# Tuning a nanobody against a thioredoxin family protein

The target, a thioredoxin family protein from the Terrabacteria group: MKIVKISAIWCGGCLVMNKVWENIKRNYPSIEIISLDFDMDSEEVEKYNVGEILPVTIFYKNDNEVKRINGEVKEQVLIDVIEELK

The starting nanobody: QVQLQESGGGLVQPGGSLRLSCSASGSILILVLAGWYRQALGKQRELVANINLFGITKYIDSVKGRFTISRDNAKNMVYLQMNSLKPEDTAVYFCNARSGERFSNHRPPRYWGQGTQVTVSS

This is the structural model for those sequences.
Amino acid sequence: MKIVKISAIWCGGCLVMNKVWENIKRNYPSIEIISLDFDMDSEEVEKYNVGEILPVTIFYKNDNEVKRINGEVKEQVLIDVIEELK
Amino acid sequence: QVQLQESGGGLVQPGGSLRLSCSASGSILILVLAGWYRQALGKQRELVANINLFGITKYIDSVKGRFTISRDNAKNMVYLQMNSLKPEDTAVYFCNARSGERFSNHRPPRYWGQGTQVTVSS
């Protein structure tokens, strides 16, 4: 399983979720998590067709996108998706 | 709308320093992101550094340790201190800002200055 997360330093929900991602990384150390900055990594971010709302969290299984979450969510939402896709 | 005006560009020798300034004015003055882009002759415009409302910064690798972005929210000013300048830093430097609601998750509109030339030449 691979997760791509797209965030920005202007994005309030992205800043709030920093602690959530620290906990996810600690509890799921085998998951590859790729973090992209919307402004600094703009060329790479363009490939994911993000809309107007950040953060964006994209779940991959076997190199296929299987789930996408737009906007700030509670930690349990991410945990539920991870456990479903395991 | 937000208007951005740069100053402080010029010609310097390799190893020299310049300080760029950007003044923001207009009817919407909550700058949730401010930053500097540069465009060298024949190249695409690239982000150099940005800074958010709380002072969190990001830099491209080629300028880390040499460039420092800062802001003065009371004066609506954004600065780029450029030290140890190299010929590769030669470009037009553009002030850039995103203005919008504090703590918004929505992509805020972006504004550009007219640019200021920085030339690093022996």

The site consists mainly of target loop residues I9, W10, C11, F38, D39, M40 and E52 to L54, with helical G12, G13 and L15 and strand residue D37. Numbering is sequential along each chain rather than by an antibody scheme, and residues belong to the nanobody unless assigned to the target. All structures and outcomes here come from computation, and none was measured.

## I51->V

What does trimming this CDR2 side chain do? The variant ranks level with the starting design, which remains the current lead. Isoleucine only grazes target I9 and valine makes no consistent contact, so there seems little to lose.

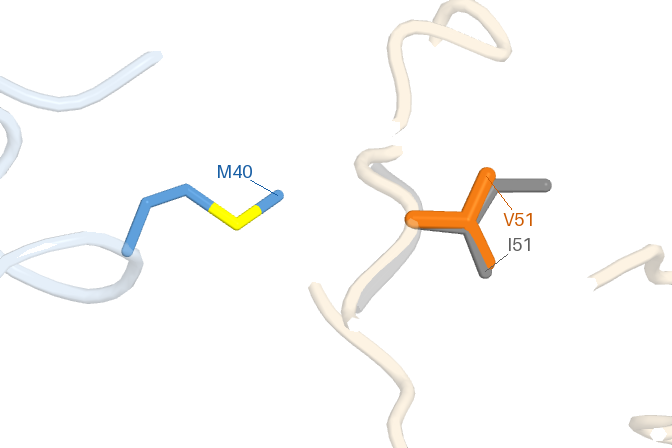
I51->V near target M40, with the old side chain gray, the new one orange and target residues blue. Only one of the repeated predictions is pictured each time, with dashes for its possible hydrogen bonds; only those that persist from model to model count as bonds in the text.

## H106->Y

How does a larger ring fare in CDR3? Predicted affinity holds steady, and the mutation is left aside. Both rings rest against target I53, and tyrosine finds no additional partner.

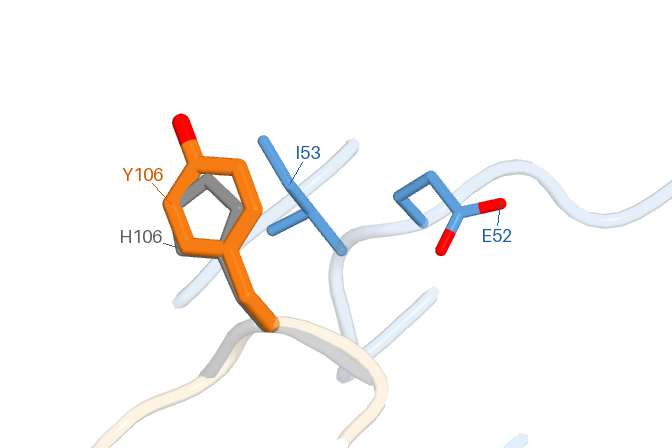
H106->Y beside target E52 and I53.

## R107->E

What follows from reversing this CDR3 charge? The variant comes out ahead in the prediction and becomes the current lead. Arginine's salt bridge to target E52 and hydrogen bond to the backbone of target G51 disappear. Glutamate keeps the packing on target F38 and E52 and the backbone pairing with the latter, and also touches target W10. Charge alone would favor arginine, so the shorter side chain's fit against the tryptophan may matter more.

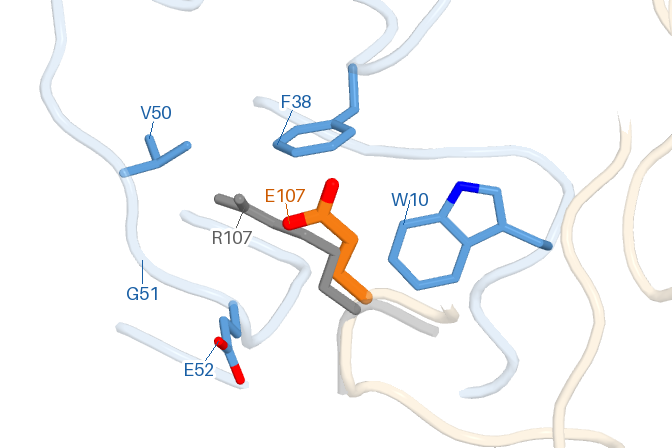
R107->E among target W10, F38, G51 and E52.

## I51->V/N52->R/Y59->F

How do these CDR2 mutations work together? The variant ranks far worse, with no reliable binding pose. In the current lead, N52 sits against target I9 and hydrogen-bonds to its backbone, while Y59 only brushes target M40. I51->V was neutral earlier, so a long arginine crowding position 52 is plausible, though unproven.

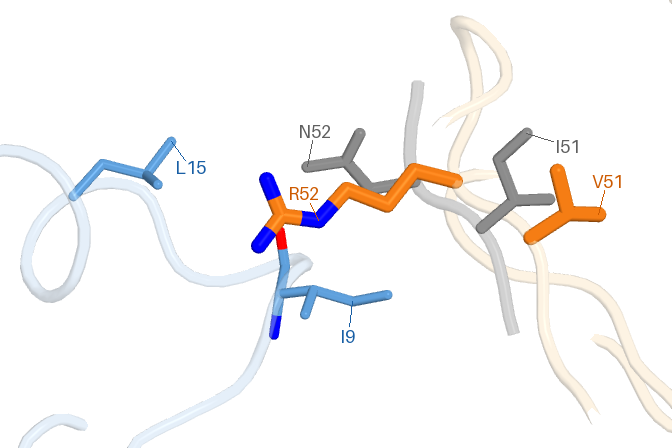
N52->R and I51->V near target I9 and L15.

## L33->R/F103->L

What happens with arginine in CDR1 and leucine in CDR3? Predicted affinity falls steeply, and the complex cannot be modelled with confidence. L33 lies against target I9 and W10, and F103 covers target G12. Burying a charge on that nonpolar pair could be costly, but the two mutations cannot be separated.

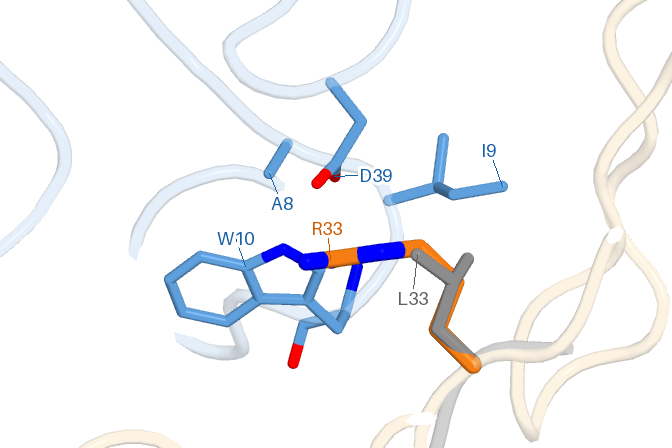
L33->R, overlaid on the earlier pose, near target I9, W10 and D39.

## N52->L/Y59->I

What about aliphatic side chains at these CDR2 positions? The variant lands far behind in the prediction, without a dependable pose. Leucine resembles asparagine in size but cannot make its side-chain hydrogen bond to the backbone of target I9. That seems a likelier cause than losing Y59's faint contact with target M40.

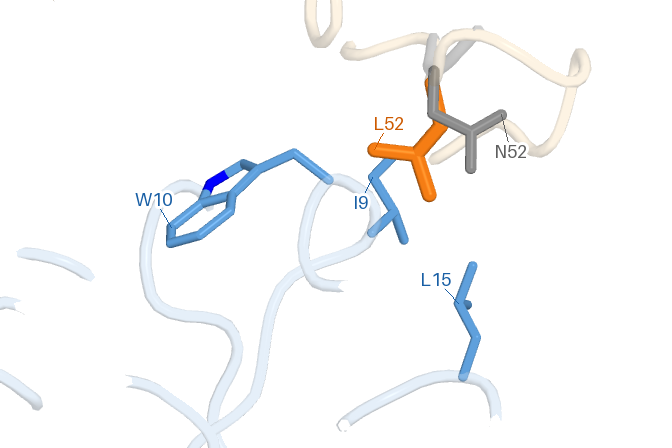
N52->L, overlaid on the earlier pose, near target I9, W10 and L15.

## H106->R

What does a positive charge do here? The ranking stays about the same, and the current lead stands. Arginine still lies on target I53 and adds a salt bridge to target E52, while F103 loses contact with target G12. The changes may cancel, or the bridge may be worth little against competing water.

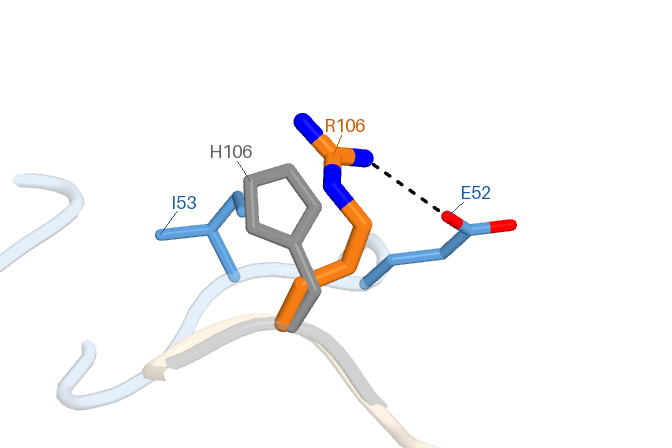
H106->R beside target E52 and I53.

## N52->L/R110->N

How does leucine at 52 fare alongside asparagine in CDR3? The variant ranks far worse, and its placement on the target is uncertain. The mutations remove the groups behind N52's hydrogen bond to the backbone of target I9 and R110's salt bridge to target D39. Either could matter, although N52->L recurs from an earlier steep decline.

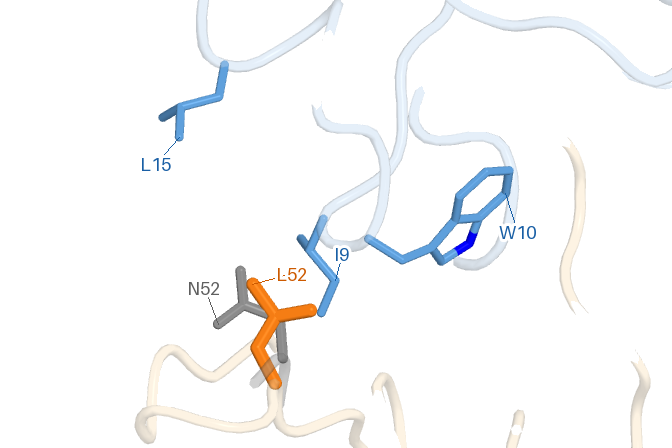
N52->L near target I9, W10 and L15.

## N105->A

What happens when this CDR3 amide is removed? Predicted affinity falls, so N105 stays. Alanine preserves the backbone pairing with target L54 but loses the hydrogen bond to the backbone of target G13. With no other mutation present, that bond is the likely explanation.

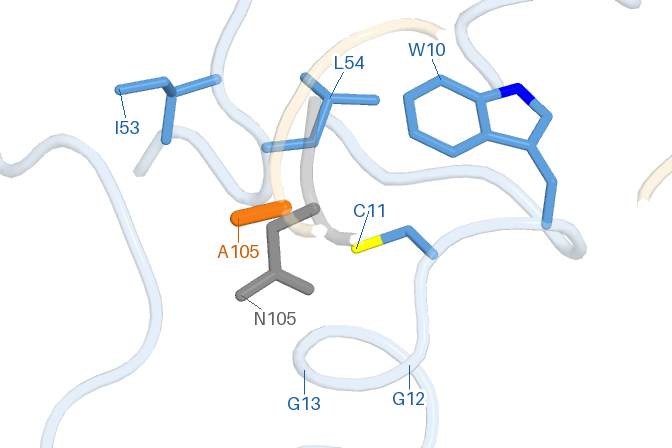
N105->A near target G12, G13 and L54.

## V32->R/L33->I/Y59->L

What comes of pairing two CDR1 mutations with one in CDR2? The variant comes out far behind in the prediction, and no trustworthy pose emerges. V32 and L33 both meet target W10, L33 also meets target I9, and Y59 skims target M40. A new charge and altered branching could spoil the fit around the tryptophan, but no single mutation can be blamed.

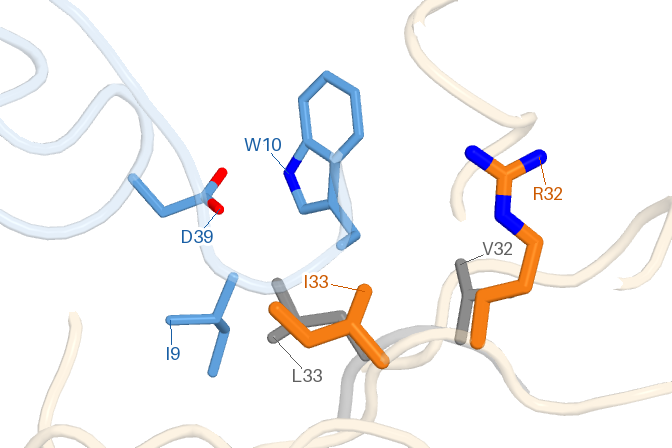
V32->R and L33->I near target I9, W10 and D39.

## L33->Y/F103->G/H106->R

How does this combination across CDR1 and CDR3 fare? It ranks better, and all three mutations enter the current lead. Tyrosine keeps leucine's contacts with target I9 and W10 and extends to target D39. G103 only skims target G12 and G13, while R106 bridges to target E52 and stays on target I53. Elsewhere, N50 gains target I9, I56 gains target L15, and V32 slips from target W10.

H106->R was neutral alone, which points toward the other mutations or their combination. Tyrosine's flat ring and polar tip plausibly suit a patch that is partly nonpolar and partly acidic.

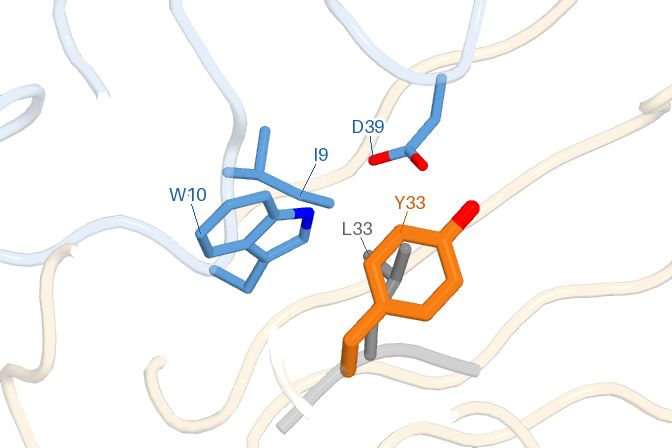
L33->Y against target I9, W10 and D39.

## E107->R

What does restoring arginine do in this setting? Predicted affinity drops sharply, and E107 is retained. Arginine hydrogen-bonds to the backbones of target V50 and G51, but loses target W10 and forms no salt bridge with target E52. The pose shifts: Y33 leaves target I9 and W10 for target M40, and L47 loses target D39. The new hydrogen bonds apparently cannot repay the disturbed packing.

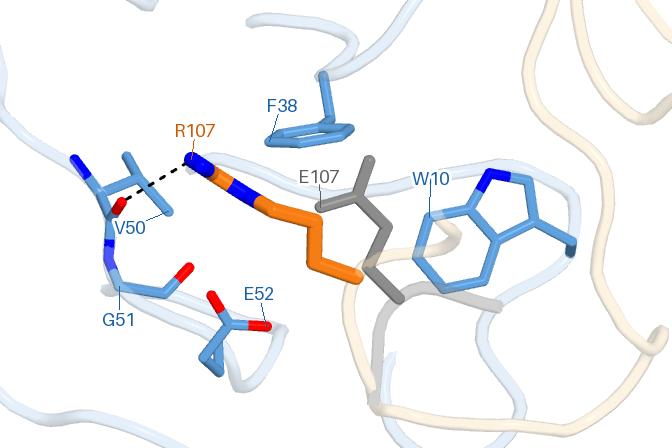
E107->R among target W10, F38, V50, G51 and E52.

## N52->S

How does a smaller polar residue behave at 52? The variant ranks about even, leaving the current lead unchanged. Serine keeps both the packing on target I9 and the hydrogen bond to its backbone. F54 gains target W10 and G12 and I56 gains target I9, while S104 loses its backbone bond to target G12. A compact hydrogen-bonding side chain appears sufficient here.

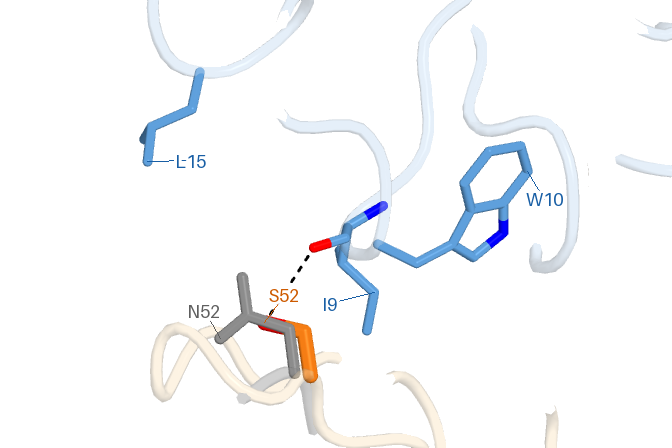
N52->S near target I9, W10 and L15.

## N52->Y/N105->L/P108->L

What follows from larger, more hydrophobic residues in CDR2 and CDR3? The variant ranks far worse and yields no credible pose. It replaces the asparagines that hydrogen-bond to the backbones of target I9 and G13, and the proline resting on target W10. The earlier alanine result suggests that losing N105 contributes, but the shares are unknown.

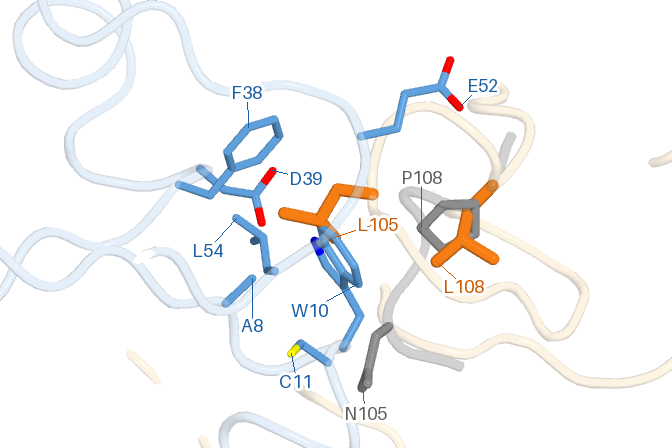
N105->L and P108->L, overlaid on the earlier pose, near target W10, C11, F38 and L54.

## S104->R

What does a long, charged side chain do at this CDR3 position? Predicted affinity is essentially unchanged, and S104 stays. Arginine retains the backbone bond to target G12, packs against that glycine and reaches target E72 for a salt bridge. The cost of immobilizing a flexible side chain may offset these additions.

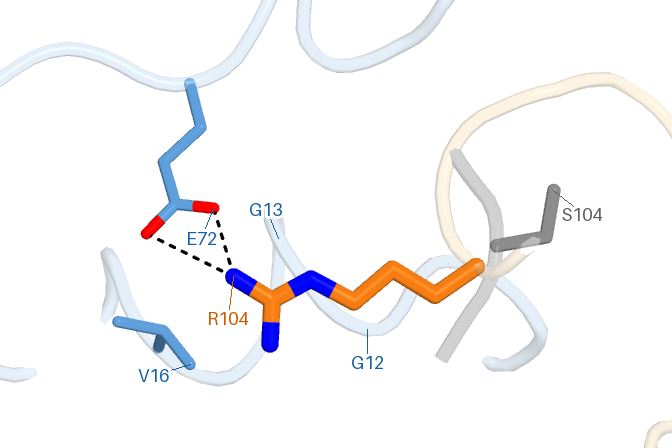
S104->R near target G12, G13 and E72.

## V32->L/Y33->K/P108->G

How do these CDR1 and CDR3 mutations combine? The prediction puts the variant far behind, with its pose unresolved. V32 now only grazes target W10, but Y33 and P108 both press against it, and Y33 also meets target I9 and D39. Exchanging both rings for flexible residues probably undermines that packing, though none of the mutations is isolated.

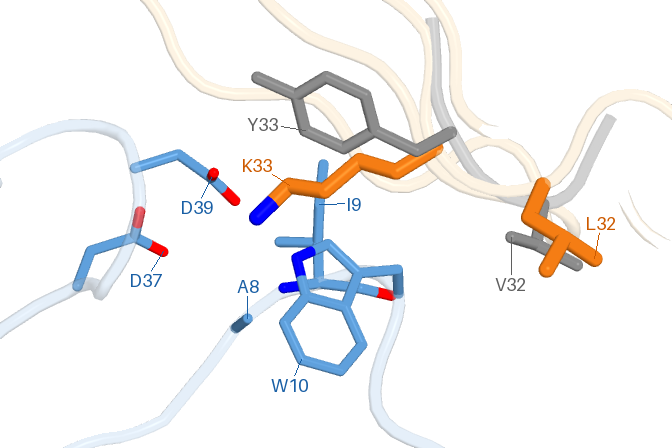
Y33->K and V32->L, overlaid on the earlier pose, near target I9, W10 and D39.

## I51->F

What does an aromatic ring do at 51? Predicted affinity falls a long way, so I51 stays. Both residues merely brush target I9, and the contacts do not explain the result. This position usually faces into a nanobody's fold, where valine could fit but phenylalanine might distort CDR2.

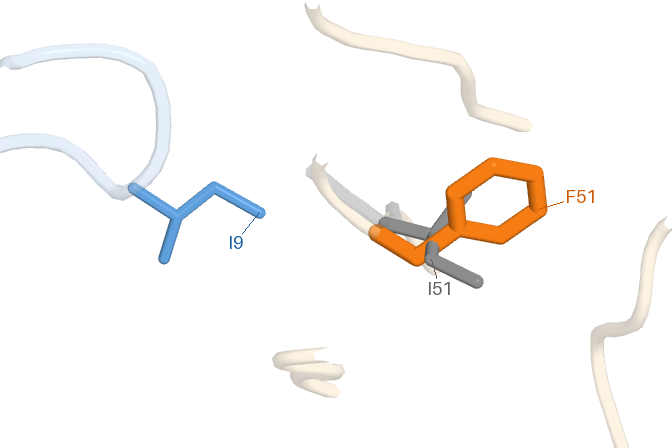
I51->F near target I9.

## Y59->T/R98->G

What happens when side chains shrink in CDR2 and CDR3? The variant comes out ahead in the prediction and becomes the current lead. Threonine, like tyrosine, only skims target M40. Glycine gives up R98's packing on target W10 and salt bridge to target D39, which R110 still pairs with. The contacts do not account for the gain. Relief of crowding or charge repulsion is possible, but neither mutation can be credited alone.

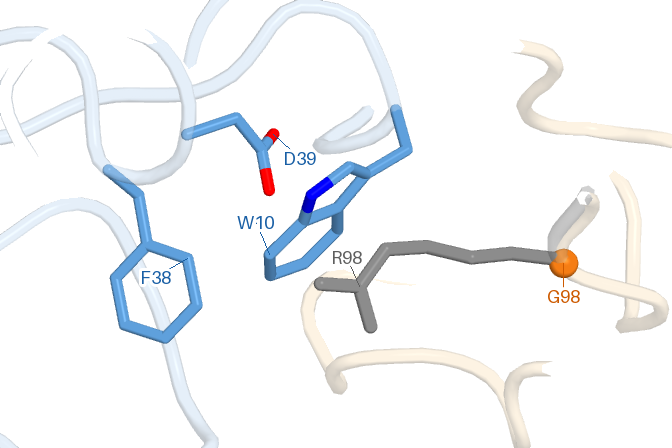
R98->G near target W10, F38 and D39.

## What the target wants

The best design overall: QVQLQESGGGLVQPGGSLRLSCSASGSILILVYAGWYRQALGKQRELVANINLFGITKTIDSVKGRFTISRDNAKNMVYLQMNSLKPEDTAVYFCNAGSGERGSNREPPRYWGQGTQVTVSS

It carries L33->Y/Y59->T/R98->G/F103->G/H106->R/R107->E, ranks far better than the start and has a confidently predicted interface.

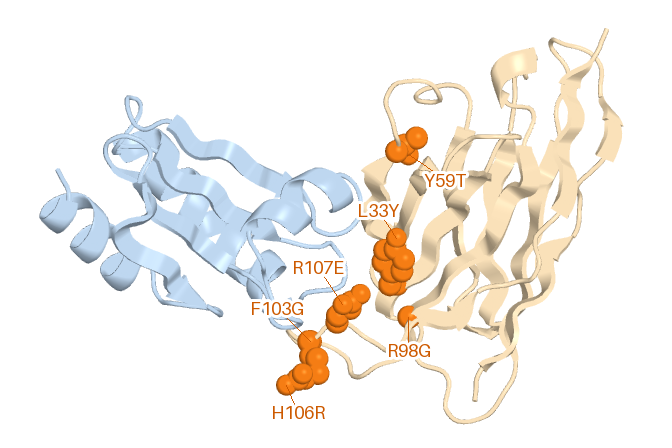
The final complex, with the target pale blue, the nanobody pale orange and side chains that differ from the start as orange spheres.

The predictions favor close packing around target I9 and W10, supplied by the rings of Y33 and P108 and by glutamate at 107. They also favor compact polar side chains that reach the target backbone: asparagine or serine at 52 for target I9, and asparagine at 105 for target G13. The backbone of CDR3 positions 104, 105 and 107 pairs with target G12, L54 and E52, respectively.

Around these, L47 meets target D39 and M40, F54 covers target L15, and K58 and R110 bridge to target D37 and D39, although none was varied alone. Extra salt bridges from 104 or 106 bring no predicted gain by themselves.

The predictions argue against arginine at 107, phenylalanine at 51 and removing the amide at 105. More tentatively, since the evidence comes from combined mutations, they disfavor bulky or nonpolar residues at 52, positive charges at 32 or 33, and replacing P108.